A nanobody against a DUF6527 family protein from Flavobacteriaceae

The target was a DUF6527 family protein from Flavobacteriaceae, possibly a single domain of it: MRALRNIIQNISTHFPWNRYTFRYVEDIPEYPARRILYIVGSIKSSWLLFFKCPCGCDKVIHLNLMEDESPRWSYTMIRNRVNIAPSIHRLKGCKSHFWIKKGRIIWCFH

The starting binder was a nanobody, numbered here sequentially along its chain: EVQLVESGGGVVQPGGSLRLSCVASRIISGIGSFAWYRQTPGNQRDWLATIYVYDAINYADSVKGRFTVSRDNAKNTVYLQMNSLRPEDTALYYCRDGEYKYWGQGTLVTVSS

Folding the sequences together gives this model.
């Protein structure tokens, strides 16, 4: 059943409703919504990416954007879709490993 | 506008400990991220640690294992516990709240015998 699972997961990652939308916010939201990538700060001066883990574990992910702190991520916007680099690899909890490209989750399997 | 007040600095001998506090003047639901920095004369501020709302913490390699960040959201306060202090830890210590561009006056830590 591995092939069916892979087909189902591949379908879900390519449908529009599986995309992360984004929202610019000044502060980290108290009750973050699923499938929204929060870009914290201002458009010209963002310092944090914040979102719920795509695995469904309900945990939140903080990605630092500031160059003088580590580890550090960056994002680009292409046709209003977010790309994040490098990949995100949680070392605890669900241990999810993925890329965000064009607002979609691209899973890294180990 | 958010104002940050650092305190707890002082003079200590090598190997000693200090606990710094950073109090934010504005209470914000779901207090944002806070970072600790330090600065010596003639140098840029060095990042030490960042604590996020859900208790994720990142440390600079230079202080990992010696410094610990914690927070008390009820008091709008972030702490920096500094152990095994060395003369090279002598600096002005600052906290920062996200990217609000507000730094306090800092609190001076001097490590000397």
């Amino acid at each position: 059943m591995r092939a069916l699972r892979n087909i189902i997961q591949n379908i879900s990652t390519h449908f529009p409703w599986n995309r992360y939308t984004f929202r610019y916010v000044e502060d980290i939201p108290e009750y973050p919504a699923r499938r929204i990538l929060y870009i914290v700060g201002s458009i010209k001066s963002s310092w944090l990416l914040f979102f719920k883990c795509p695995c469904g574990c309900d945990k939140v992910i903080h990605l630092n954007l500031m160059e003088d702190e580590s580890p550090r991520w960056s994002y680009t916007m292409i046709r209003n879709r977010v790309n994040i680099a490098p990949s995100i690899h949680r070392l605890k909890g669900c241990k999810s490993h993925f890329w965000i490209k064009k607002g979609r989750i691209i899973w890294c399997f180990h | 506008e958010v104002q940050l007040v650092e305190s707890g600095g002082g003079v200590v001998q090598p190997g000693g400990s200090l606990r710094l506090s950073c109090v934010a003047s504005r209470i914000i639901s779901g207090i944002g991220s806070f970072a600790w920095y330090r600065q010596t004369p003639g140098n840029q501020r060095d990042w030490l640690a960042t604590i996020y709302v859900y208790d994720a913490i990142n440390y600079a390699d230079s202080v990992k294992g010696r410094f610990t960040v914690s927070r008390d959201n009820a008091k709008n306060t972030v702490y920096l516990q500094m152990n095994s202090l060395r003369p090279e830890d002598t600096a002005l210590y600052y906290c920062r709240d996200g990217e609000y561009k507000y730094w306090g006056q800092g609190t001076l830590v001097t490590v000397s015998s």

All structures and all shifts in binding described here were predicted by computation, and none was confirmed by measurement.

The first trial introduced R96L into CDR3 of the binder, and binding was predicted to weaken greatly. Arg96 had formed a salt bridge with the target's Glu69 and lain against its Met66. Leucine could in principle suit a methionine neighbor, but it offers nothing to a carboxylate. The variant could not be placed on the target with confidence, so the lost charge pairing was a likely cause rather than an observed one. The starting design remained the reference, the best design so far and the basis for the next change.

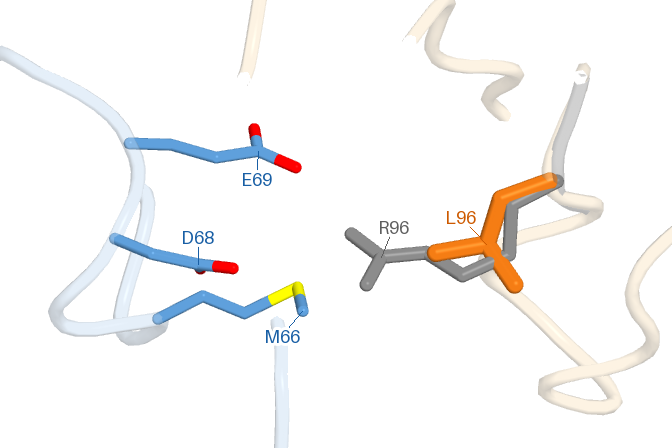
R96L near target Met66, Asp68 and Glu69, with the variant laid onto the earlier pose; in the close-ups the old side chain is gray, the new one orange and target residues blue. Throughout, dashed lines are the polar contacts of just the one model drawn; a bond that most other predictions lack is treated as absent in the text.

The E99P variant, also altered in CDR3, outperformed the reference in predicted binding. Glu99 had hydrogen-bonded to the target's Ser45 and rested against both Ser45 and Trp47. Proline kept only the contact with the tryptophan, while the binder's Arg96 gained a salt bridge to the target's Asp68. Proline restricts the backbone and stacks well on aromatic rings, and the change also removed a negative charge facing an acidic target surface. Either effect may have outweighed the lost hydrogen bond. E99P was carried forward.

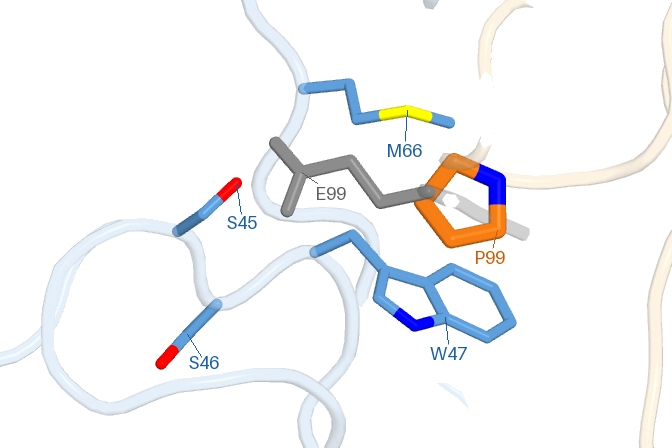
E99P beside target Ser45, Ser46, Trp47 and Met66.

Carrying G30R+A56D, the binder was improved in predicted binding. Position 30, in CDR1, made no lasting contact with the target as either glycine or arginine. In CDR2, Ala56 had only grazed the target's His62, whereas Asp56 lay against it and formed a hydrogen bond, a natural pairing of carboxylate and imidazole. The contacts pointed to A56D, but the changes were not tested apart, and neither could be given the credit. Both entered the reference.

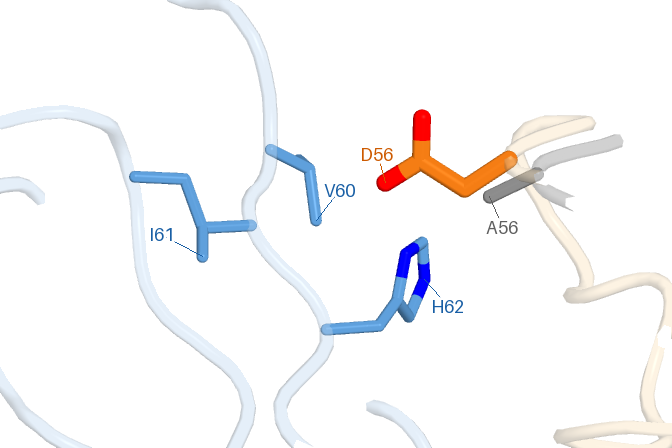
A56D beside target Val60, Ile61 and His62.

The interface after G32Y was predicted to be much more stable. Gly32, in CDR1, had scarcely reached the target's Ile28 and Trp47. Tyrosine settled against the target's Glu26, Ile28, Val40, Trp47, Leu48 and Phe50, and hydrogen-bonded to the backbone of Glu26 and Asp27. It appeared to fill a largely hydrophobic hollow that glycine had left empty. Tyrosine suits such a site because its ring buries nonpolar surface while its hydroxyl can satisfy polar groups at the rim. This variant became the reference.

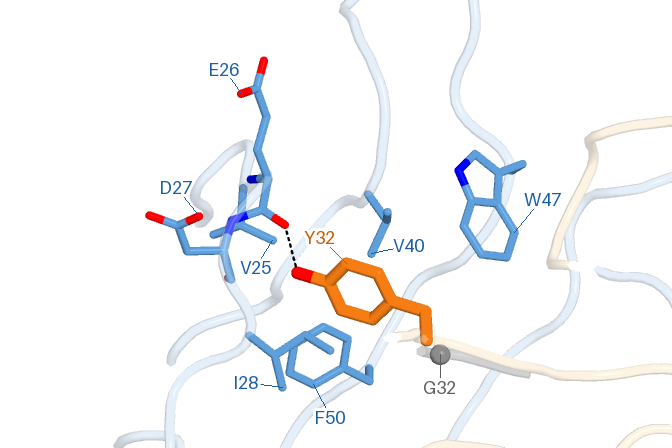
G32Y among target Val25, Glu26, Asp27, Ile28, Val40, Trp47 and Phe50.

When S29V was introduced, binding was expected to weaken sharply. Ser29, in CDR1, had only brushed the target's Ile28, and valine made no persistent contact. The binder's Ser33 came to rest on the target's Trp47, but Tyr32 lost both its backbone hydrogen bonds and its contact with Ile28. A residue with almost no direct role thus seemed to matter through the shape of the loop presenting Tyr32. Serine was kept.

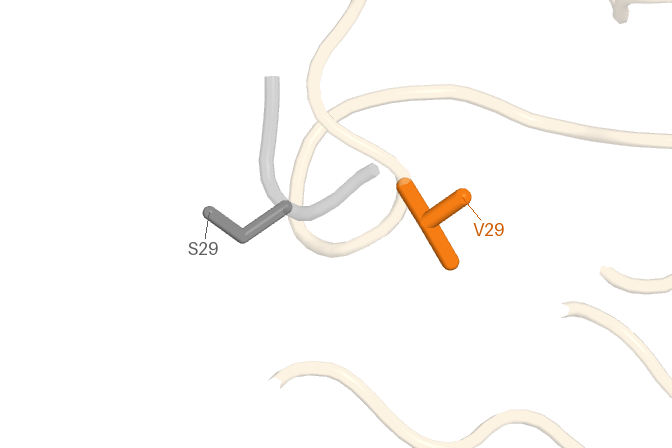
S29V, with the old binder laid onto the new pose and no target residue near enough to be drawn.

The Y52H variant fell far short of the reference in modelled binding. Tyr52, in CDR2, had spanned the target's Leu48 and His62, and the smaller, more polar histidine reached only His62. The binder gained contacts elsewhere, Ser33 with the target's Trp47 and both Val53 and Asp56 with His62. Its Tyr32, however, lost the bond to Asp27 and its hold on Val40 and Leu48. The larger ring at 52 probably helped to seat the binder over this nonpolar patch. The change was dropped.

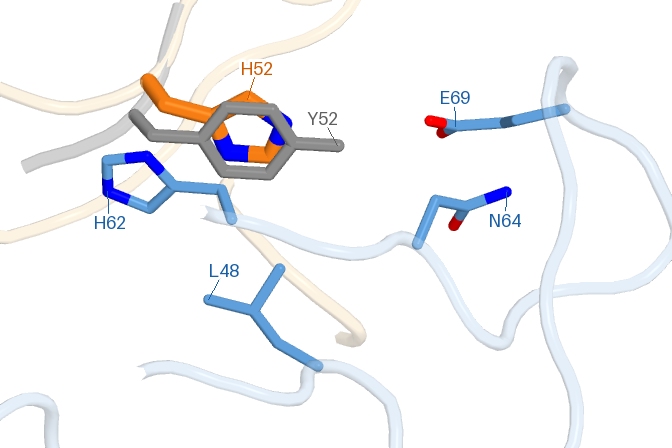
Y52H near target Leu48, His62, Asn64 and Glu69.

With Y52R, the binder was severely impaired in predicted binding. Arginine gave up the tyrosine's contacts with the target's Leu48 and His62 and formed a salt bridge with Glu69 instead. The binder's Tyr32 lost its backbone hydrogen bonds and its contact with Val40. A new charge pair evidently could not replace aromatic packing here, and Tyr52 stayed.

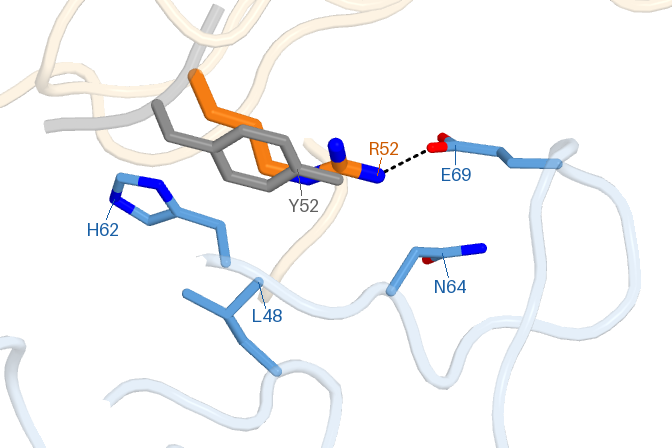
Y52R near target Leu48, His62, Asn64 and Glu69.

After S29W, the computed interface was far less stable. Despite its size, tryptophan found no regular partner on the target, and serine's slight touch on Ile28 was gone. The binder's Asp56 formed a hydrogen bond to the target's His62, but Tyr32 lost its bonds to Glu26 and Asp27 and its contact with Val40. Together with the valine result, this suggested that CDR1 needed a small or polar residue at 29 to keep its shape. The reference was unchanged.

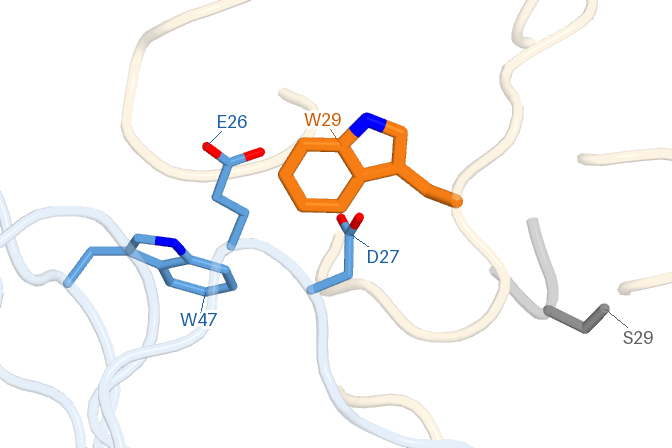
S29W near target Glu26, Asp27 and Trp47, with the old binder laid onto the new pose.

Introducing I31F was predicted to weaken binding greatly. Ile31, in CDR1, had made only glancing contact with the target's Ile28. Phenylalanine pressed against both Ile28 and Glu30, and the binder's Tyr37 gained contact with the target's Asp68. The neighboring Tyr32, though, lost Ile28 and both backbone hydrogen bonds. The new ring seemed to win its contacts at the expense of more valuable ones, and it was not retained.

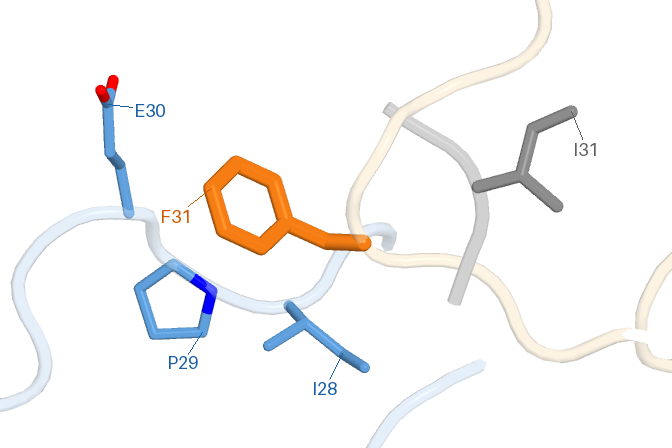
I31F beside target Ile28, Pro29 and Glu30, with the old binder laid onto the new pose.

The S33I variant underperformed the reference by a wide margin in predicted binding. In the reference, Ser33 of CDR1 lay just within reach of the target's Trp47, and isoleucine packed against that ring. This was a reasonable hydrophobic match in itself, but the binder's Tyr32 again lost its backbone hydrogen bonds and its contact with Ile28. The branched side chain may have crowded the tyrosine out of position. Ser33 was kept.

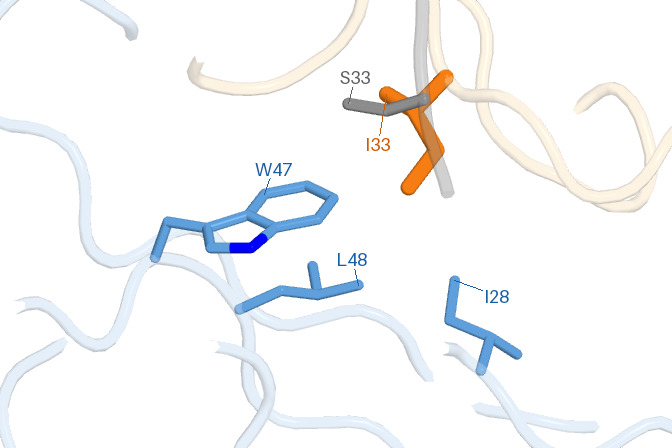
S33I beside target Ile28, Trp47 and Leu48.

Carrying T50L, the binder was expected to bind much more weakly. Thr50, in CDR2, had hydrogen-bonded to the target's Glu69, which leucine hardly touched. The binder's Tyr32 also lost its bond to the Glu26 backbone. A carboxylate at an interface needs donors to replace the water it sheds, and removing one probably accounted for much of the penalty. The change was set aside.

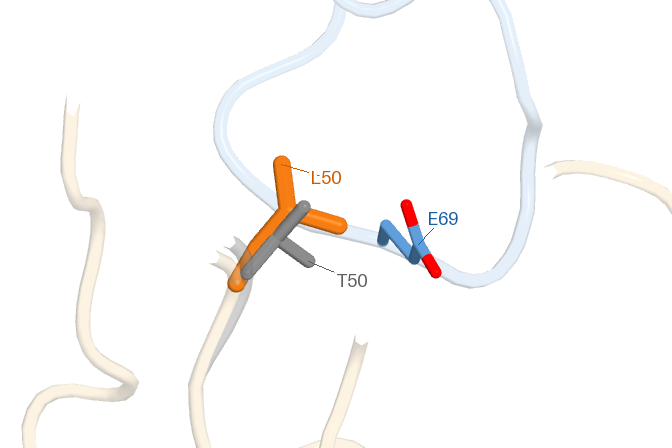
T50L beside target Glu69.

The modelled interface after Y54H was much less stable. In the reference, Tyr54 of CDR2 covered the target's Pro32, Phe50, Val60 and His62 and hydrogen-bonded to the backbone of Pro29. Histidine kept Phe50, Val60 and His62 but lost both prolines, and the binder's Tyr32 lost its backbone bonds and Val40. The shorter ring apparently could not both cover the hydrophobic surface and reach the backbone beyond it. Tyr54 remained.

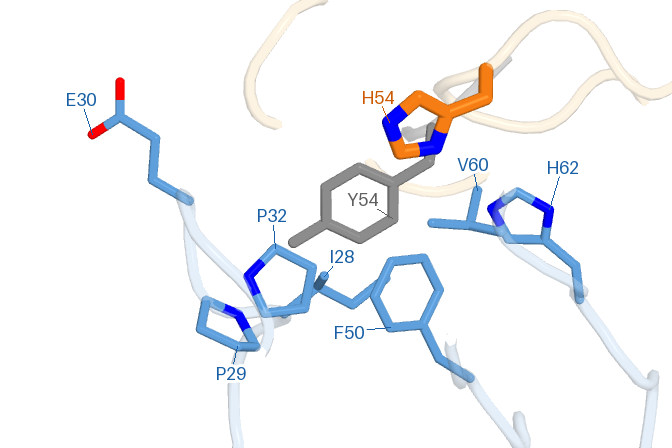
Y54H among target Ile28, Pro29, Glu30, Pro32, Phe50, Val60 and His62.

When Y32R+N58S was introduced, predicted binding fell steeply. Arg32 formed a salt bridge with the target's Asp27 but reproduced none of the tyrosine's packing or backbone bonds. In CDR2, Asn58 had rested on the target's Pro71, whereas serine only skimmed Ser70 and Pro71. Emptying the hydrophobic hollow was the likelier cause, although the contribution of N58S could not be separated. Neither change was kept.

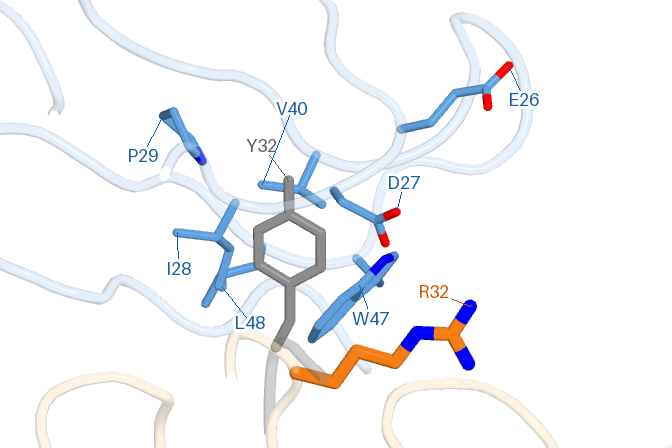
Y32R near target Glu26, Asp27, Ile28, Pro29, Val40, Trp47 and Leu48.

The D56F variant's predicted binding lay far below that of the reference. In the reference, Asp56 rested against the target's His62, though without the hydrogen bond seen when it was first introduced. Phenylalanine touched the same residue and gained no other partner, while the binder's Tyr32 lost its backbone bonds and Val40. The local contacts did not explain the loss, although the added bulk may have shifted the binder. Aspartate was retained.

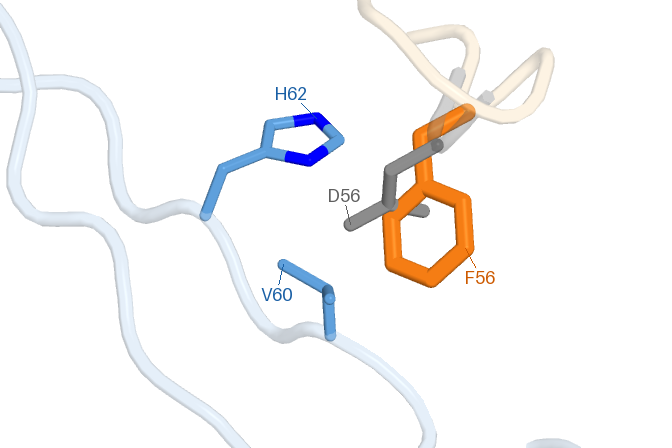
D56F beside target Val60 and His62.

With Y52S, the binder was heavily impaired in computed binding. Serine is too short to be expected to span the target's Leu48 and His62 as tyrosine had, and no reliable arrangement of the complex emerged. Since histidine and arginine had also fared poorly, the position appeared to need a large, uncharged aromatic side chain. The reference kept its tyrosine.

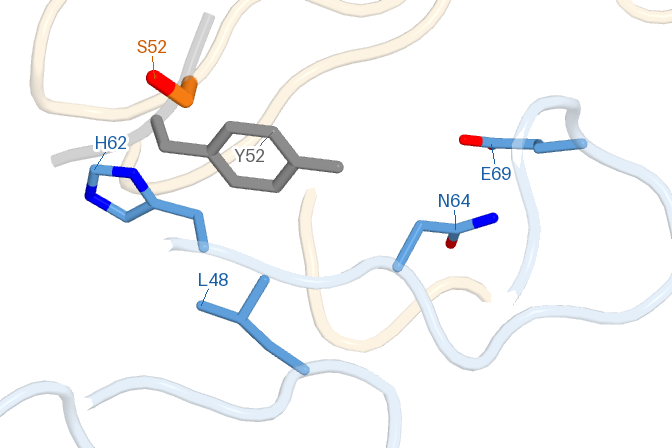
Y52S near target Leu48, His62, Asn64 and Glu69.

The interface after A35N was predicted to be far less stable. Ala35, at the end of CDR1, had been in marginal contact with the target's Glu69. Asparagine can donate hydrogen bonds to a glutamate, but the variant's position on the target was too uncertain to show any contacts. There may have been no room for a larger side chain, though this remained conjecture. Alanine stayed.

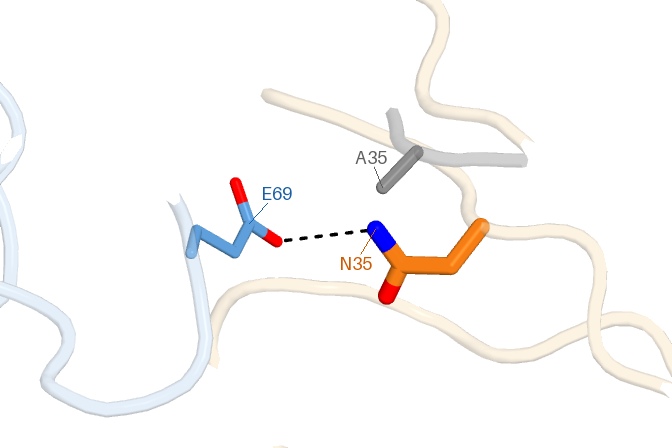
A35N near target Glu69.

Introducing G98F was expected to weaken binding severely. Gly98, in CDR3, had lightly touched the target's Trp47 and Met66. Phenylalanine engaged neither and merely grazed Glu26, while the binder's Tyr32 lost its backbone bonds and Ile28. Glycine probably allowed a close approach or a backbone turn that the bulky residue could not. The change was discarded.

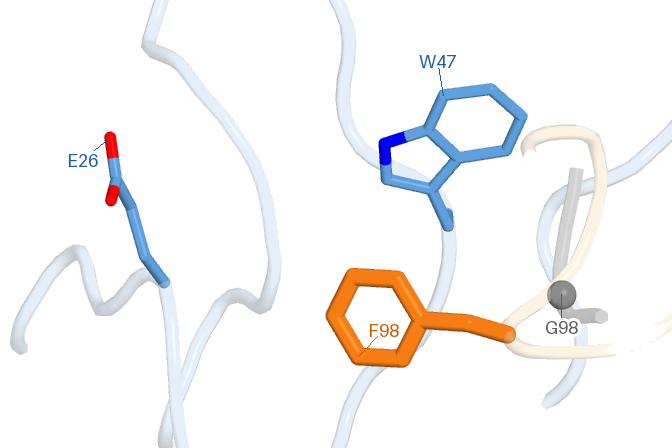
G98F near target Glu26 and Trp47.

The Y32Q+D56N variant underperformed the reference in predicted binding. Gln32 lay against the target's Asp27, Ile28 and Trp47 and hydrogen-bonded to the Ile28 backbone, but did not reach Val40, Leu48 or Phe50. Asn56 rested on His62 as aspartate had. The binder's Ser33 and Tyr52 gained contact with the target's Trp47, and Tyr54 bonded to the Glu30 backbone while losing Pro32. Partial filling of the hollow may explain why the loss was smaller than with Y32R+N58S, but both were paired changes. The reference stood.

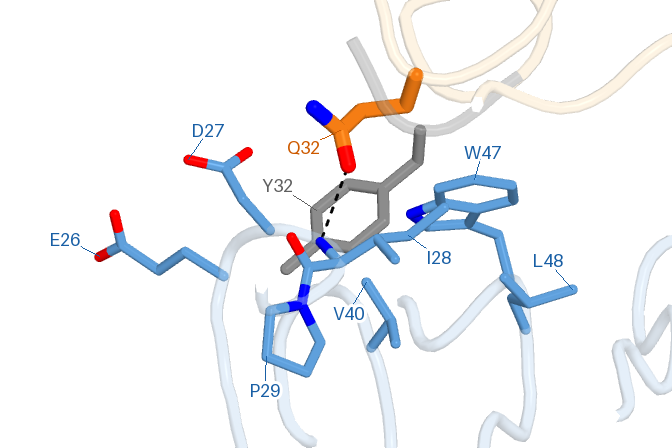
Y32Q near target Glu26, Asp27, Ile28, Pro29, Val40, Trp47 and Leu48.

The best design overall carried G30R+G32Y+A56D+E99P. It was predicted to bind far better than the starting nanobody, and its interface was modelled with confidence.

Its sequence was: EVQLVESGGGVVQPGGSLRLSCVASRIISRIYSFAWYRQTPGNQRDWLATIYVYDDINYADSVKGRFTVSRDNAKNTVYLQMNSLRPEDTALYYCRDGPYKYWGQGTLVTVSS

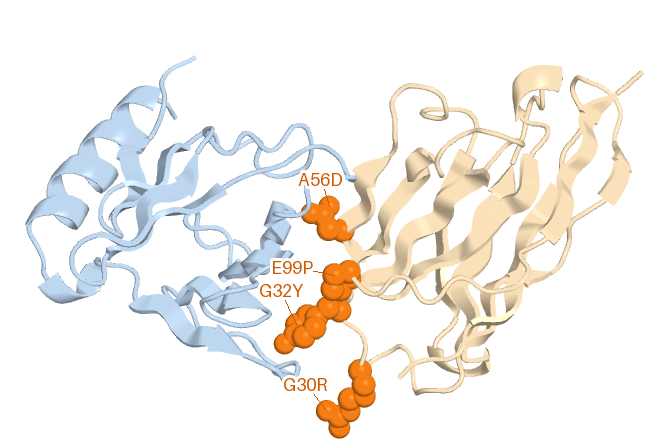
The whole final complex, with the target in pale blue, the binder in pale orange and the side chains that differ from the start as orange spheres.

The predictions favored a binder that covered the target's hydrophobic surface with tyrosines. Tyr32 filled the hollow formed by the target's Ile28, Val40, Trp47, Leu48 and Phe50 and bonded to the backbone at its rim. Tyr52 spanned Leu48 and His62, and Tyr54 joined packing around Phe50 and Val60 to a backbone bond with Pro29. Around them, the binder's Pro99 lay on the target's Trp47, Val53 on Ile28 and a compact, polar Asp56 on His62.

The target's acidic Asp68 and Glu69 favored a positive charge and hydrogen-bond donors, supplied by the binder's Arg96, Thr50 and Tyr37. The binder's framework Trp47 and its Asn58 lay along the same target loop, though neither of them, nor Tyr37 or Val53, was varied alone.

The predictions argued against nonpolar replacements at binder positions 50 and 96, against exchanging the tyrosines for smaller or charged residues, and against added bulk at 29, 31, 33, 35, 56 and 98. Above all they favored keeping Tyr32 seated, since new contacts elsewhere never made up for disturbing it.